# Redesigning a two-helix minibinder against TTE0246, edit by edit

The target is the putative ABC transporter ATP-binding protein TTE0246 from Caldanaerobacter subterraneus subsp. tengcongensis, possibly one domain of it.

Target sequence: MDKVFELKNVSYFYTPKVPALIDISFDVKLKEKLFILGANGSGKSTLLKLMDGLIYPHEGQIRFFGKVIGDKRTFDEYEFRRRVGFVFQDSDVQLFNTTVFDEIAFAPLQMGVKKEEVEKLVNEILISFGIEKLKDRPPHRLSGGEKKKVALASIIVINPDVLLLDEPTNGLDPRSKKWLLSKLEELNQKGATLVIATHDLEMAKKFSDRIIILNEEHKIETIGSPEEILNDEKLLLKANLI

Starting binder, the first baseline: ETTEEAFMKKLRMFLNELKGLINERGGVTDELIENIMTDKELAERLFDRIVEIIVKEDEVIVRITYLLRKMGLLNQ

Here is the predicted structure of the unmutated complex.
Amino acid sequence: MDKVFELKNVSYFYTPKVPALIDISFDVKLKEKLFILGANGSGKSTLLKLMDGLIYPHEGQIRFFGKVIGDKRTFDEYEFRRRVGFVFQDSDVQLFNTTVFDEIAFAPLQMGVKKEEVEKLVNEILISFGIEKLKDRPPHRLSGGEKKKVALASIIVINPDVLLLDEPTNGLDPRSKKWLLSKLEELNQKGATLVIATHDLEMAKKFSDRIIILNEEHKIETIGSPEEILNDEKLLLKANLI
Amino acid sequence: ETTEEAFMKKLRMFLNELKGLINERGGVTDELIENIMTDKELAERLFDRIVEIIVKEDEVIVRITYLLRKMGLLNQ
Repeated sequence: MDKVFELKNVSYFYTPKVPALIDISFDVKLKEKLFILGANGSGKSTLLKLMDGLIYPHEGQIRFFGKVIGDKRTFDEYEFRRRVGFVFQDSDVQLFNTTVFDEIAFAPLQMGVKKEEVEKLVNEILISFGIEKLKDRPPHRLSGGEKKKVALASIIVINPDVLLLDEPTNGLDPRSKKWLLSKLEELNQKGATLVIATHDLEMAKKFSDRIIILNEEHKIETIGSPEEILNDEKLLLKANLI
Repeated sequence: ETTEEAFMKKLRMFLNELKGLINERGGVTDELIENIMTDKELAERLFDRIVEIIVKEDEVIVRITYLLRKMGLLNQ
């Protein structure tokens, strides 16, 4: 079983006349670092939301390890939520707990992990992320880079198989961006599959295994290697990426 | 502050944002109705504005869905 996701002819519409995505087909392989590039409004975020099951396609279907997402007869929603993590562009959307410690502890507690083990897991993540000093702070008082670290920590504490990341470097200073890329590489080396929606061509060049280009008509323009895609100036201009 | 209180604060914030968008769409719809037969260019801009508001409502609904799912209050 090599495919984590398989999308077949997927379309999503805000109204019958206003598409977000039209006729999207591709797969995601185990341990792949897949980048979705496109201009703002091309459908990148919508595509990740479909893959996370936050919304459902109006046409086509999406399979996760062979099971159709949302098919009540065959799809295990509990296992899916444990295995797939979603990181929003705006960390304030997903951070709501009273302290950093509580934010990271929330998911394992909801899964029924015993309190003693939760404390161990959270402390290990705090140390690994270098944010022990923040553990008692309210998330709303954190810098943007600190919020991103906490948001990522709160997702990876339960060790998901897949991370879906929406513009993960947007708004980050250079040090925070470098830290994030290093952490994502570490997670991928340990077996995580990464799907990253972005317009950051330098990140895609340094980090991707494969690139999907979404165009302003809400379709796949092309799929290829970073070398093929990022050296094609006409393609990048056509997709409004340069 | 408890986890439930923190959750309710965030949920109320998103629900209020959604309510505000719905109210705005209502006002733009009323203006569209007043002008659709007499000012084609304005009617087109008002319709585009309605579509923009619908897209924003969808985004807020996704955020609400995520929050409810995280708290175990939805069976997807």

Both the complexes and the verdicts on binding below were computed; nothing was measured in a lab.

## Step 1: V51→F + Y66→L + R69→W

All three positions lie on the binder's second helix. V51 packed against the target's V18. Y66 sat against the target's L54, F88 and Q94, with a hydrogen bond to Q94. R69 paired with the target's D52 through charge and a hydrogen bond to its backbone, and lay over L54 and R81, the latter a like charge.

The triple edit fell far behind the baseline in the prediction, so the starting design stayed. The model settled on no reliable placement, which leaves no new contacts to read. Leucine cannot hydrogen-bond through its side chain as tyrosine did, a plausible part of the loss, but the three edits can't be separated.

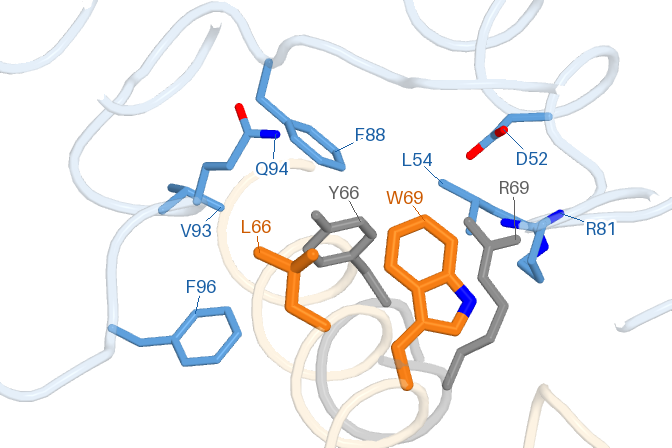
Close-up of Y66→L and R69→W, old side chains gray and new ones orange, with target residues including L54, R81, F88 and Q94 in blue. The close-ups each come from a single predicted structure, whose polar contacts are dashed; a bond that most other predictions lack is treated as absent in the text.

## Step 2: T65→I + Y66→L + L67→Q

These are three neighbors on helix 2. T65 made only marginal contact with the target's L54, Y66 had the role described above, and L67 packed on the target's F96.

Computed binding went down sharply, and the baseline was kept. Again there was no dependable pose. Y66→L was present once more, now with different companions. L67→Q also swapped a greasy side chain for a polar one beside an aromatic ring, so either change may have contributed.

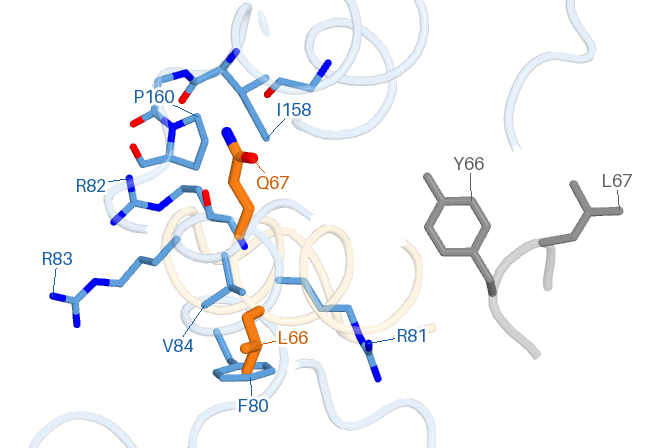
Close-up of Y66→L and L67→Q, with the variant laid onto the earlier design's pose and target residues including R81, I155 and P160 drawn.

## Step 3: T29→I + V51→D + L67→Y

T29, on helix 1, had no steady contact with the target. V51 packed on the target's V18, and L67 on its F96.

This version came out ahead in the prediction and became the new baseline, carrying all three edits forward. D51 now touched the target's T15 and V18 and formed a salt bridge with K17. Y67 kept its place on F96 and added hydrogen bonds to the backbone of V93 and Q94. The binder's T3 gained a hydrogen bond to the target's N97, while K70 lost its salt bridge with E103. An acid near a lysine, and a tyrosine that offers both a ring and a polar group, probably helped. I29 still touched nothing, so any contribution from it is unexplained.

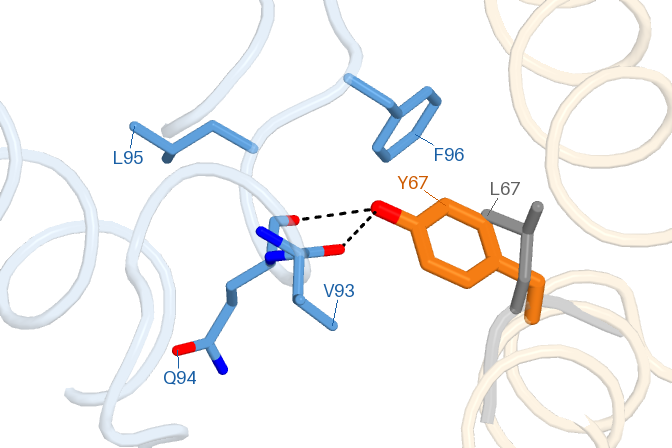
Close-up of L67→Y, with the target's V93, Q94, L95 and F96 drawn.

## Step 4: K10→H + Y66→R

K10, on helix 1, hydrogen-bonded to the backbone of the target's D92 and L95 and packed on F96. Y66, on helix 2, lay against L54 and F88 and hydrogen-bonded to Q94.

The pair underperformed the baseline in silico by a wide margin and was dropped. No trustworthy pose came out, so the new contacts are unknown. Arginine gives up the aromatic ring that had rested on L54 and F88 and brings a charge there, which may have hurt; the share owed to K10→H can't be told.

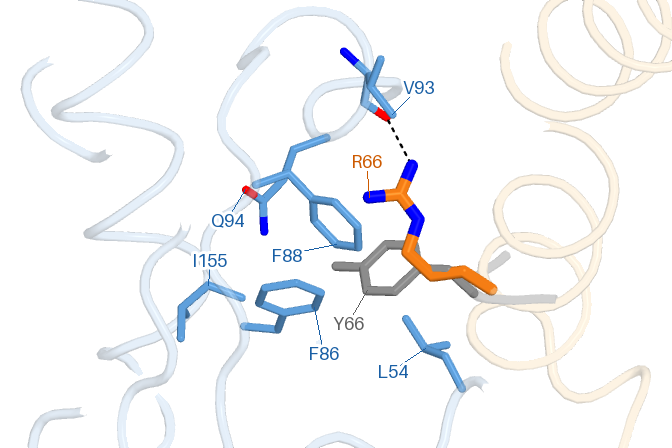
Close-up of Y66→R, with target residues including L54, F86, F88 and Q94 drawn.

## Step 5: F7→R + Y67→R

F7, on helix 1, packed on the target's F96. Y67, on helix 2, shared that residue and hydrogen-bonded to the backbone of V93 and Q94.

Computed binding went down, and the baseline stood. The arginines were far from idle: R7 reached F96, F106 and N97, hydrogen-bonding to the last, and R67 bonded to the backbone of V93 and L95 while still touching F96. Yet T3 lost both its hydrogen bond to N97 and its packing on F106, and K10 came off F96. Trading two aromatic rings for two charges around F96 is the likeliest cost.

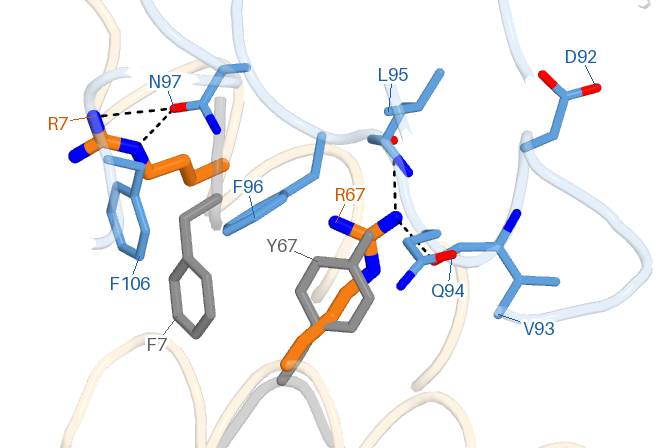
Close-up of F7→R and Y67→R, with target residues including V93, F96, N97 and F106 drawn.

## Step 6: D58→T + R69→F

Both sit on helix 2. D58 hydrogen-bonded to the target's Y12 and packed on Y14. R69 still had its salt bridge and backbone hydrogen bond to D52, its packing on L54, and the like charge of R81 close by.

The double edit outperformed the baseline in silico and replaced it, so T58 and F69 were carried forward. T58 kept Y14 but lost the bond to Y12. F69 gave up D52 and lay against L54, E77 and R81. Removing a positive charge from beside R81 and adding a greasy ring near L54 may explain the gain, though the two edits were never tested apart.

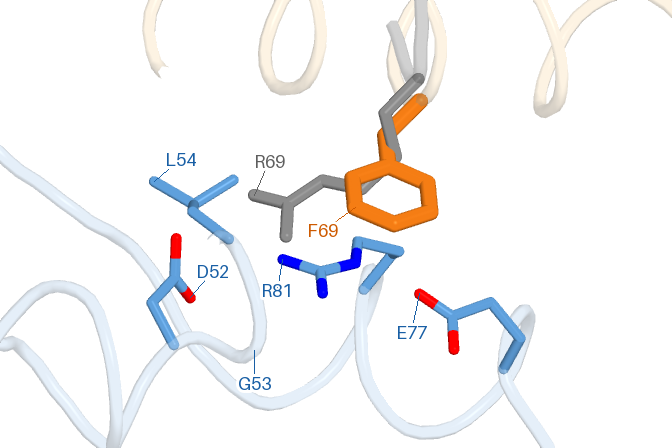
Close-up of R69→F, with the target's D52, G53, L54, E77 and R81 drawn.

## Step 7: D48→Y + D51→T + E59→D

On helix 2, D48 grazed the target's K17. D51, an earlier gain, now hydrogen-bonded to T15 and packed on T15 and V18. E59 held a salt bridge with K49.

The trio came out behind the baseline in the prediction and was not kept. Y48 had no steady contact, T51 retained only V18, and D59 preserved the bridge to K49. The loss of two negative charges near K17 is a reasonable suspect.

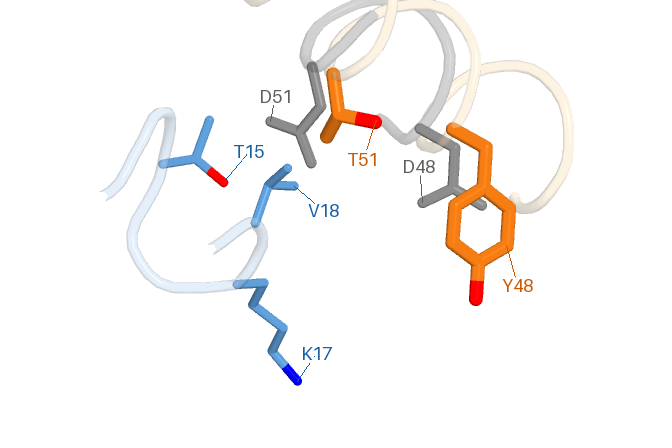
Close-up of D48→Y and D51→T, with the target's T15, K17 and V18 drawn.

## Step 8: F47→Y + L73→V

F47 brushed the target's K17 from helix 2, and L73, near the end of that helix, packed on Y78.

The prediction put this variant level with the baseline, which was retained. Neither Y47 nor V73 made a steady contact. Valine is smaller than leucine, which may be why Y78 was no longer reached; evidently that contact carried little weight in the model.

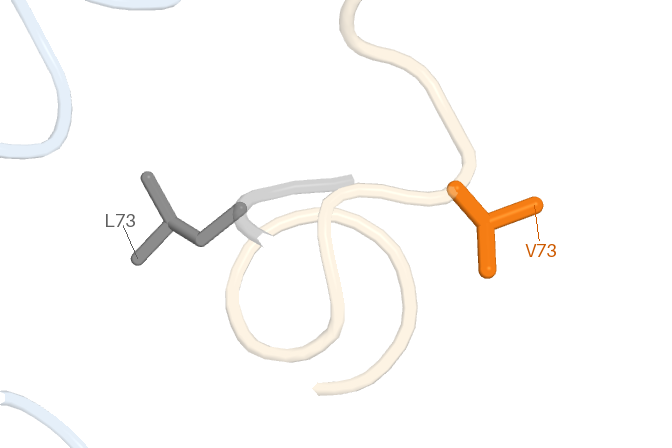
Close-up of L73→V, with the old binder laid onto the new pose and no target residue near enough to be drawn.

## Step 9: R49→E + L73→V

R49, on helix 2, had no steady contact with the target. L73 again started out packed on Y78.

Computed binding hardly moved, and the baseline remained. E49 touched nothing, just like the arginine before it, and V73 again lost Y78. Reversing a charge that faces no partner would be expected to matter little.

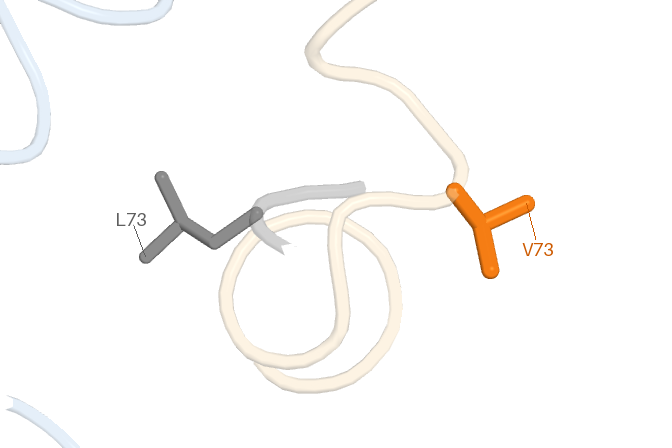
Close-up of L73→V beside R49→E, with the old binder laid onto the new pose and no target residue near enough to be drawn.

## Step 10: D51→Q + E59→A

D51 hydrogen-bonded to the target's T15 and packed on T15 and V18; E59 bridged to K49.

This pair underperformed the baseline in silico and was set aside. Q51 kept the hydrogen bond to T15 and packed on T15, K17 and V18, so its contacts alone don't account for the drop. A59 touched nothing. Both edits erased a negative charge close to a target lysine, which is the probable common thread.

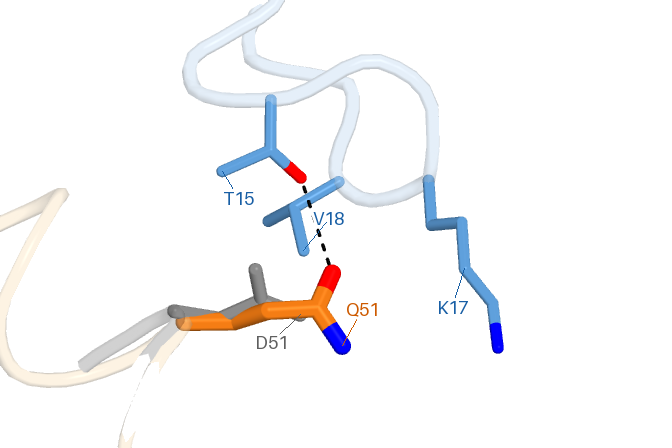
Close-up of D51→Q, with the target's T15, K17 and V18 drawn.

## Step 11: E1→D + F7→H + F69→L

E1, in the loop at the start of the binder, packed on the target's T98. F7 packed on F96, and F69 on L54, E77 and R81.

The triple edit came out behind in the prediction, leaving the baseline in place. D1 lost T98. H7 touched F96 and F106 and hydrogen-bonded to N97, but T3 lost its own bond to N97. L69 kept E77 and R81 without L54. F14 also came off V93, and Y67 lost its bond to the backbone of Q94. Leucine's lack of an aromatic ring may matter at 69, but the blame can't be divided.

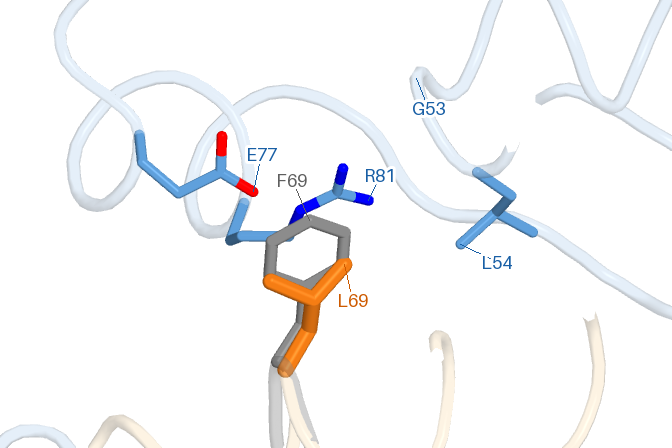
Close-up of F69→L, with the target's G53, L54, E77 and R81 drawn.

## Step 12: L73→A + L74→Q

These neighbors close helix 2. L73 packed on the target's Y78 and L74 on its Q110.

The result was a tie in the prediction, and the baseline was kept. A73 still touched Y78 and Q74 still touched Q110. With the same partners reached, the small effect is unsurprising, and a polar glutamine beside a polar glutamine is a reasonable match.

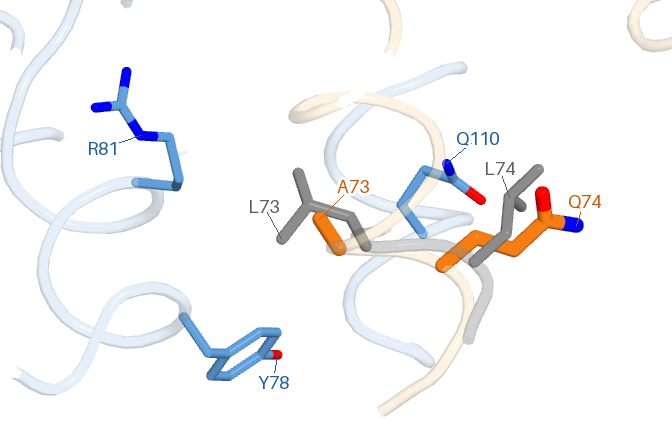
Close-up of L73→A and L74→Q, with the target's Y78, R81 and Q110 drawn.

## Step 13: I54→F + E59→D

On helix 2, I54 packed on the target's T15, and E59 made its salt bridge with K49.

Computed binding stayed about where it was, so the baseline went unchanged. F54 still packed on T15, and D59 still bridged to K49. Aspartate is shorter than glutamate but has the same charge, which probably explains why it served.

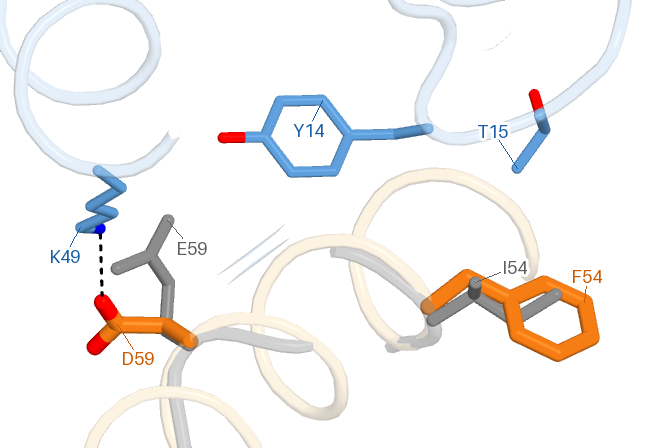
Close-up of I54→F and E59→D, with the target's Y14, T15 and K49 drawn.

## Step 14: V55→E + F69→V + K70→R

All are on helix 2. V55 packed on the target's Y14, and F69 on L54, E77 and R81. K70 lay against F96 and F106, its own backbone hydrogen-bonded to Q110.

The variant underperformed the baseline in silico and was discarded. E55 still met Y14, but V69 held only R81, and R70 kept only F106. Valine is much smaller than phenylalanine, a likely reason for the thinner contact at 69; the other two edits may share the loss.

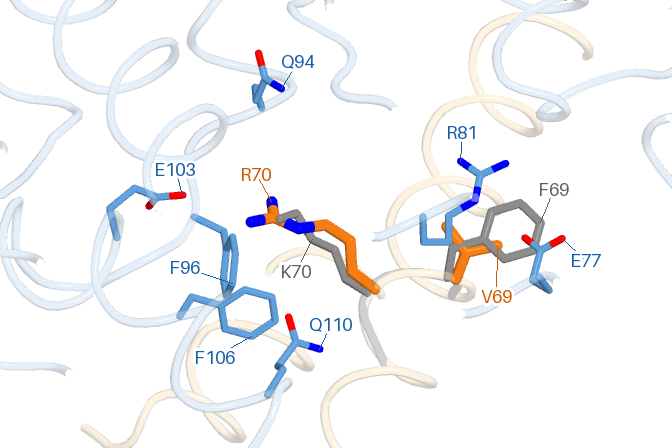
Close-up of F69→V and K70→R, with target residues including E77, R81, F96, F106 and Q110 drawn.

## Step 15: A6→S + K10→E + L74→F

On helix 1, A6 lightly touched the target's F96, N97 and T98, and K10 hydrogen-bonded to the backbone of D92 and L95 while packing on F96. L74, on helix 2, packed on Q110.

Computed binding dropped steeply, and the baseline held. S6 behaved like the alanine, and F74 even spread onto A107, Q110 and M111. E10, however, kept only F96, losing both backbone bonds. Placing a negative charge near the target's D92 is the likeliest fault, though not an isolated one.

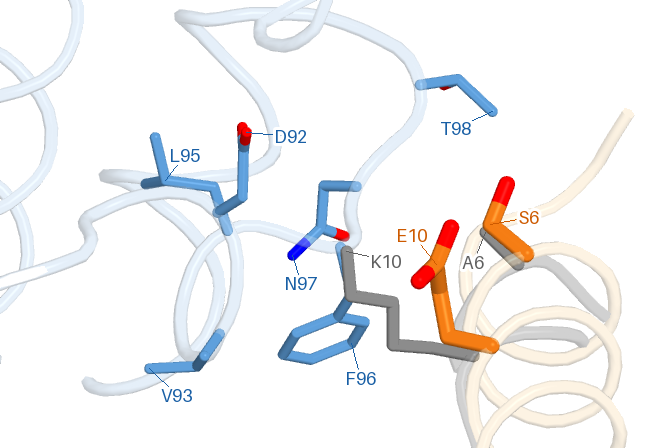
Close-up of A6→S and K10→E, with target residues including D92, L95, F96 and N97 drawn.

## Step 16: Y66→R + F69→I

Y66 packed on the target's F88 and hydrogen-bonded to Q94. F69 packed on L54, E77 and R81.

The pair landed far behind the baseline in the prediction and was rejected. This time the pose was readable: R66 hydrogen-bonded to the backbone of F86 and packed on F88 and Q94, while I69 held only R81. Y67 also lost its bond to the backbone of Q94. Both edits removed an aromatic ring, which probably cost more than the arginine's new bond returned.

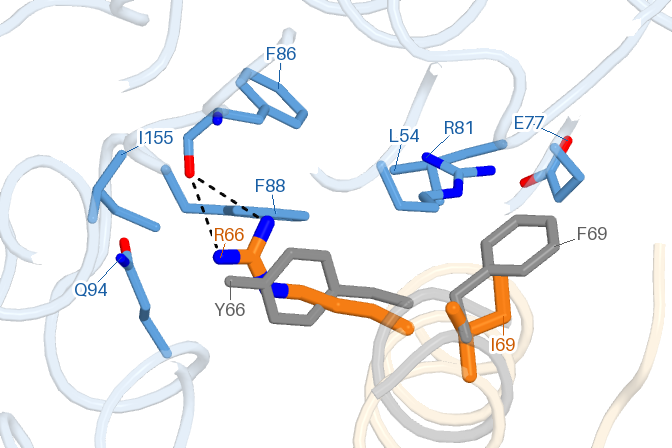
Close-up of Y66→R and F69→I, with target residues including L54, R81, F86, F88 and Q94 drawn.

## Step 17: F7→Y + K10→R

Both are on helix 1. F7 packed on the target's F96; K10 did too, and hydrogen-bonded to the backbone of D92 and L95.

The double edit came out behind the baseline in the prediction and was not adopted. Y7 stayed on F96, but R10 kept D92 and lost L95. F14 came off V93, and Y67 lost the backbone of Q94. Arginine keeps lysine's charge, so charge alone does not explain the result.

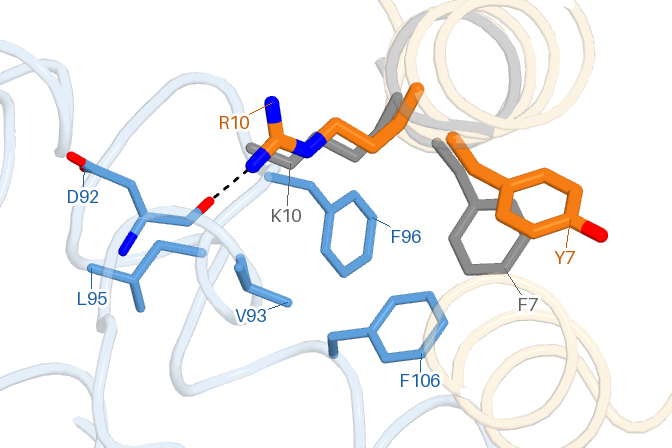
Close-up of F7→Y and K10→R, with target residues including D92, L95, F96 and F106 drawn.

## The best design

The overall best was the baseline set in step 6, which differs from the start by T29→I, V51→D, D58→T, L67→Y and R69→F. It is predicted to bind far better than the starting design.

Final binder: ETTEEAFMKKLRMFLNELKGLINERGGVIDELIENIMTDKELAERLFDRIDEIIVKETEVIVRITYYLFKMGLLNQ

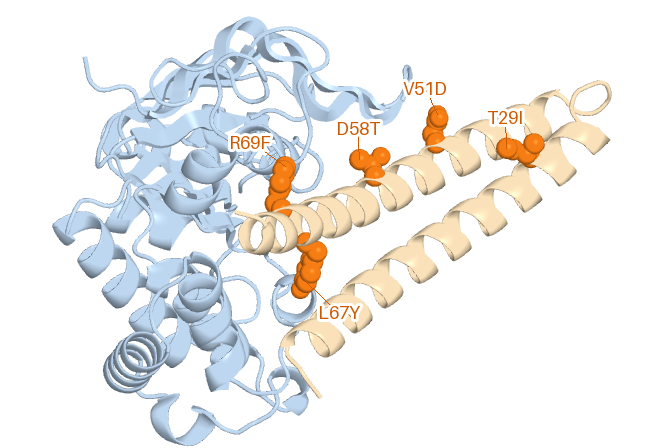
The whole final complex, target pale blue and binder pale orange, with the changed side chains as orange spheres.

## What this target wants from a binder

The predictions favor an aromatic side chain with a polar group at binder position 66, facing the target's F88 and Q94. Leucine and arginine each failed badly there twice, always alongside other edits. Position 67 also favors tyrosine, which can cover F96 and reach the backbone of V93 and Q94.

Position 7 appears to want plain phenylalanine against F96: arginine, histidine and tyrosine all came with losses, though never alone. Lysine looks best at position 10, by the backbone of D92 and L95. Glutamate there is the change to avoid most, with the caution that it was tried in company.

Near the target's lysines, keep negative charge. Aspartate at 51 was favored over threonine and glutamine, and at 59 either acid seems to do, since aspartate kept the bridge to K49 in a variant that held level. At 69, phenylalanine over L54, E77 and R81 is the favored choice; leucine, valine and isoleucine all accompanied losses, and tryptophan was only tried alongside Y66→L.

Positions 47, 49, 54 and 73 tolerated the changes tried in variants that held level, as did 74 with glutamine, so they offer room for other goals. What to avoid is stripping the aromatic rings around F88 and F96, or the acids near K17 and K49, in exchange for a new contact elsewhere: several losing variants gained contacts and still fell behind in the prediction.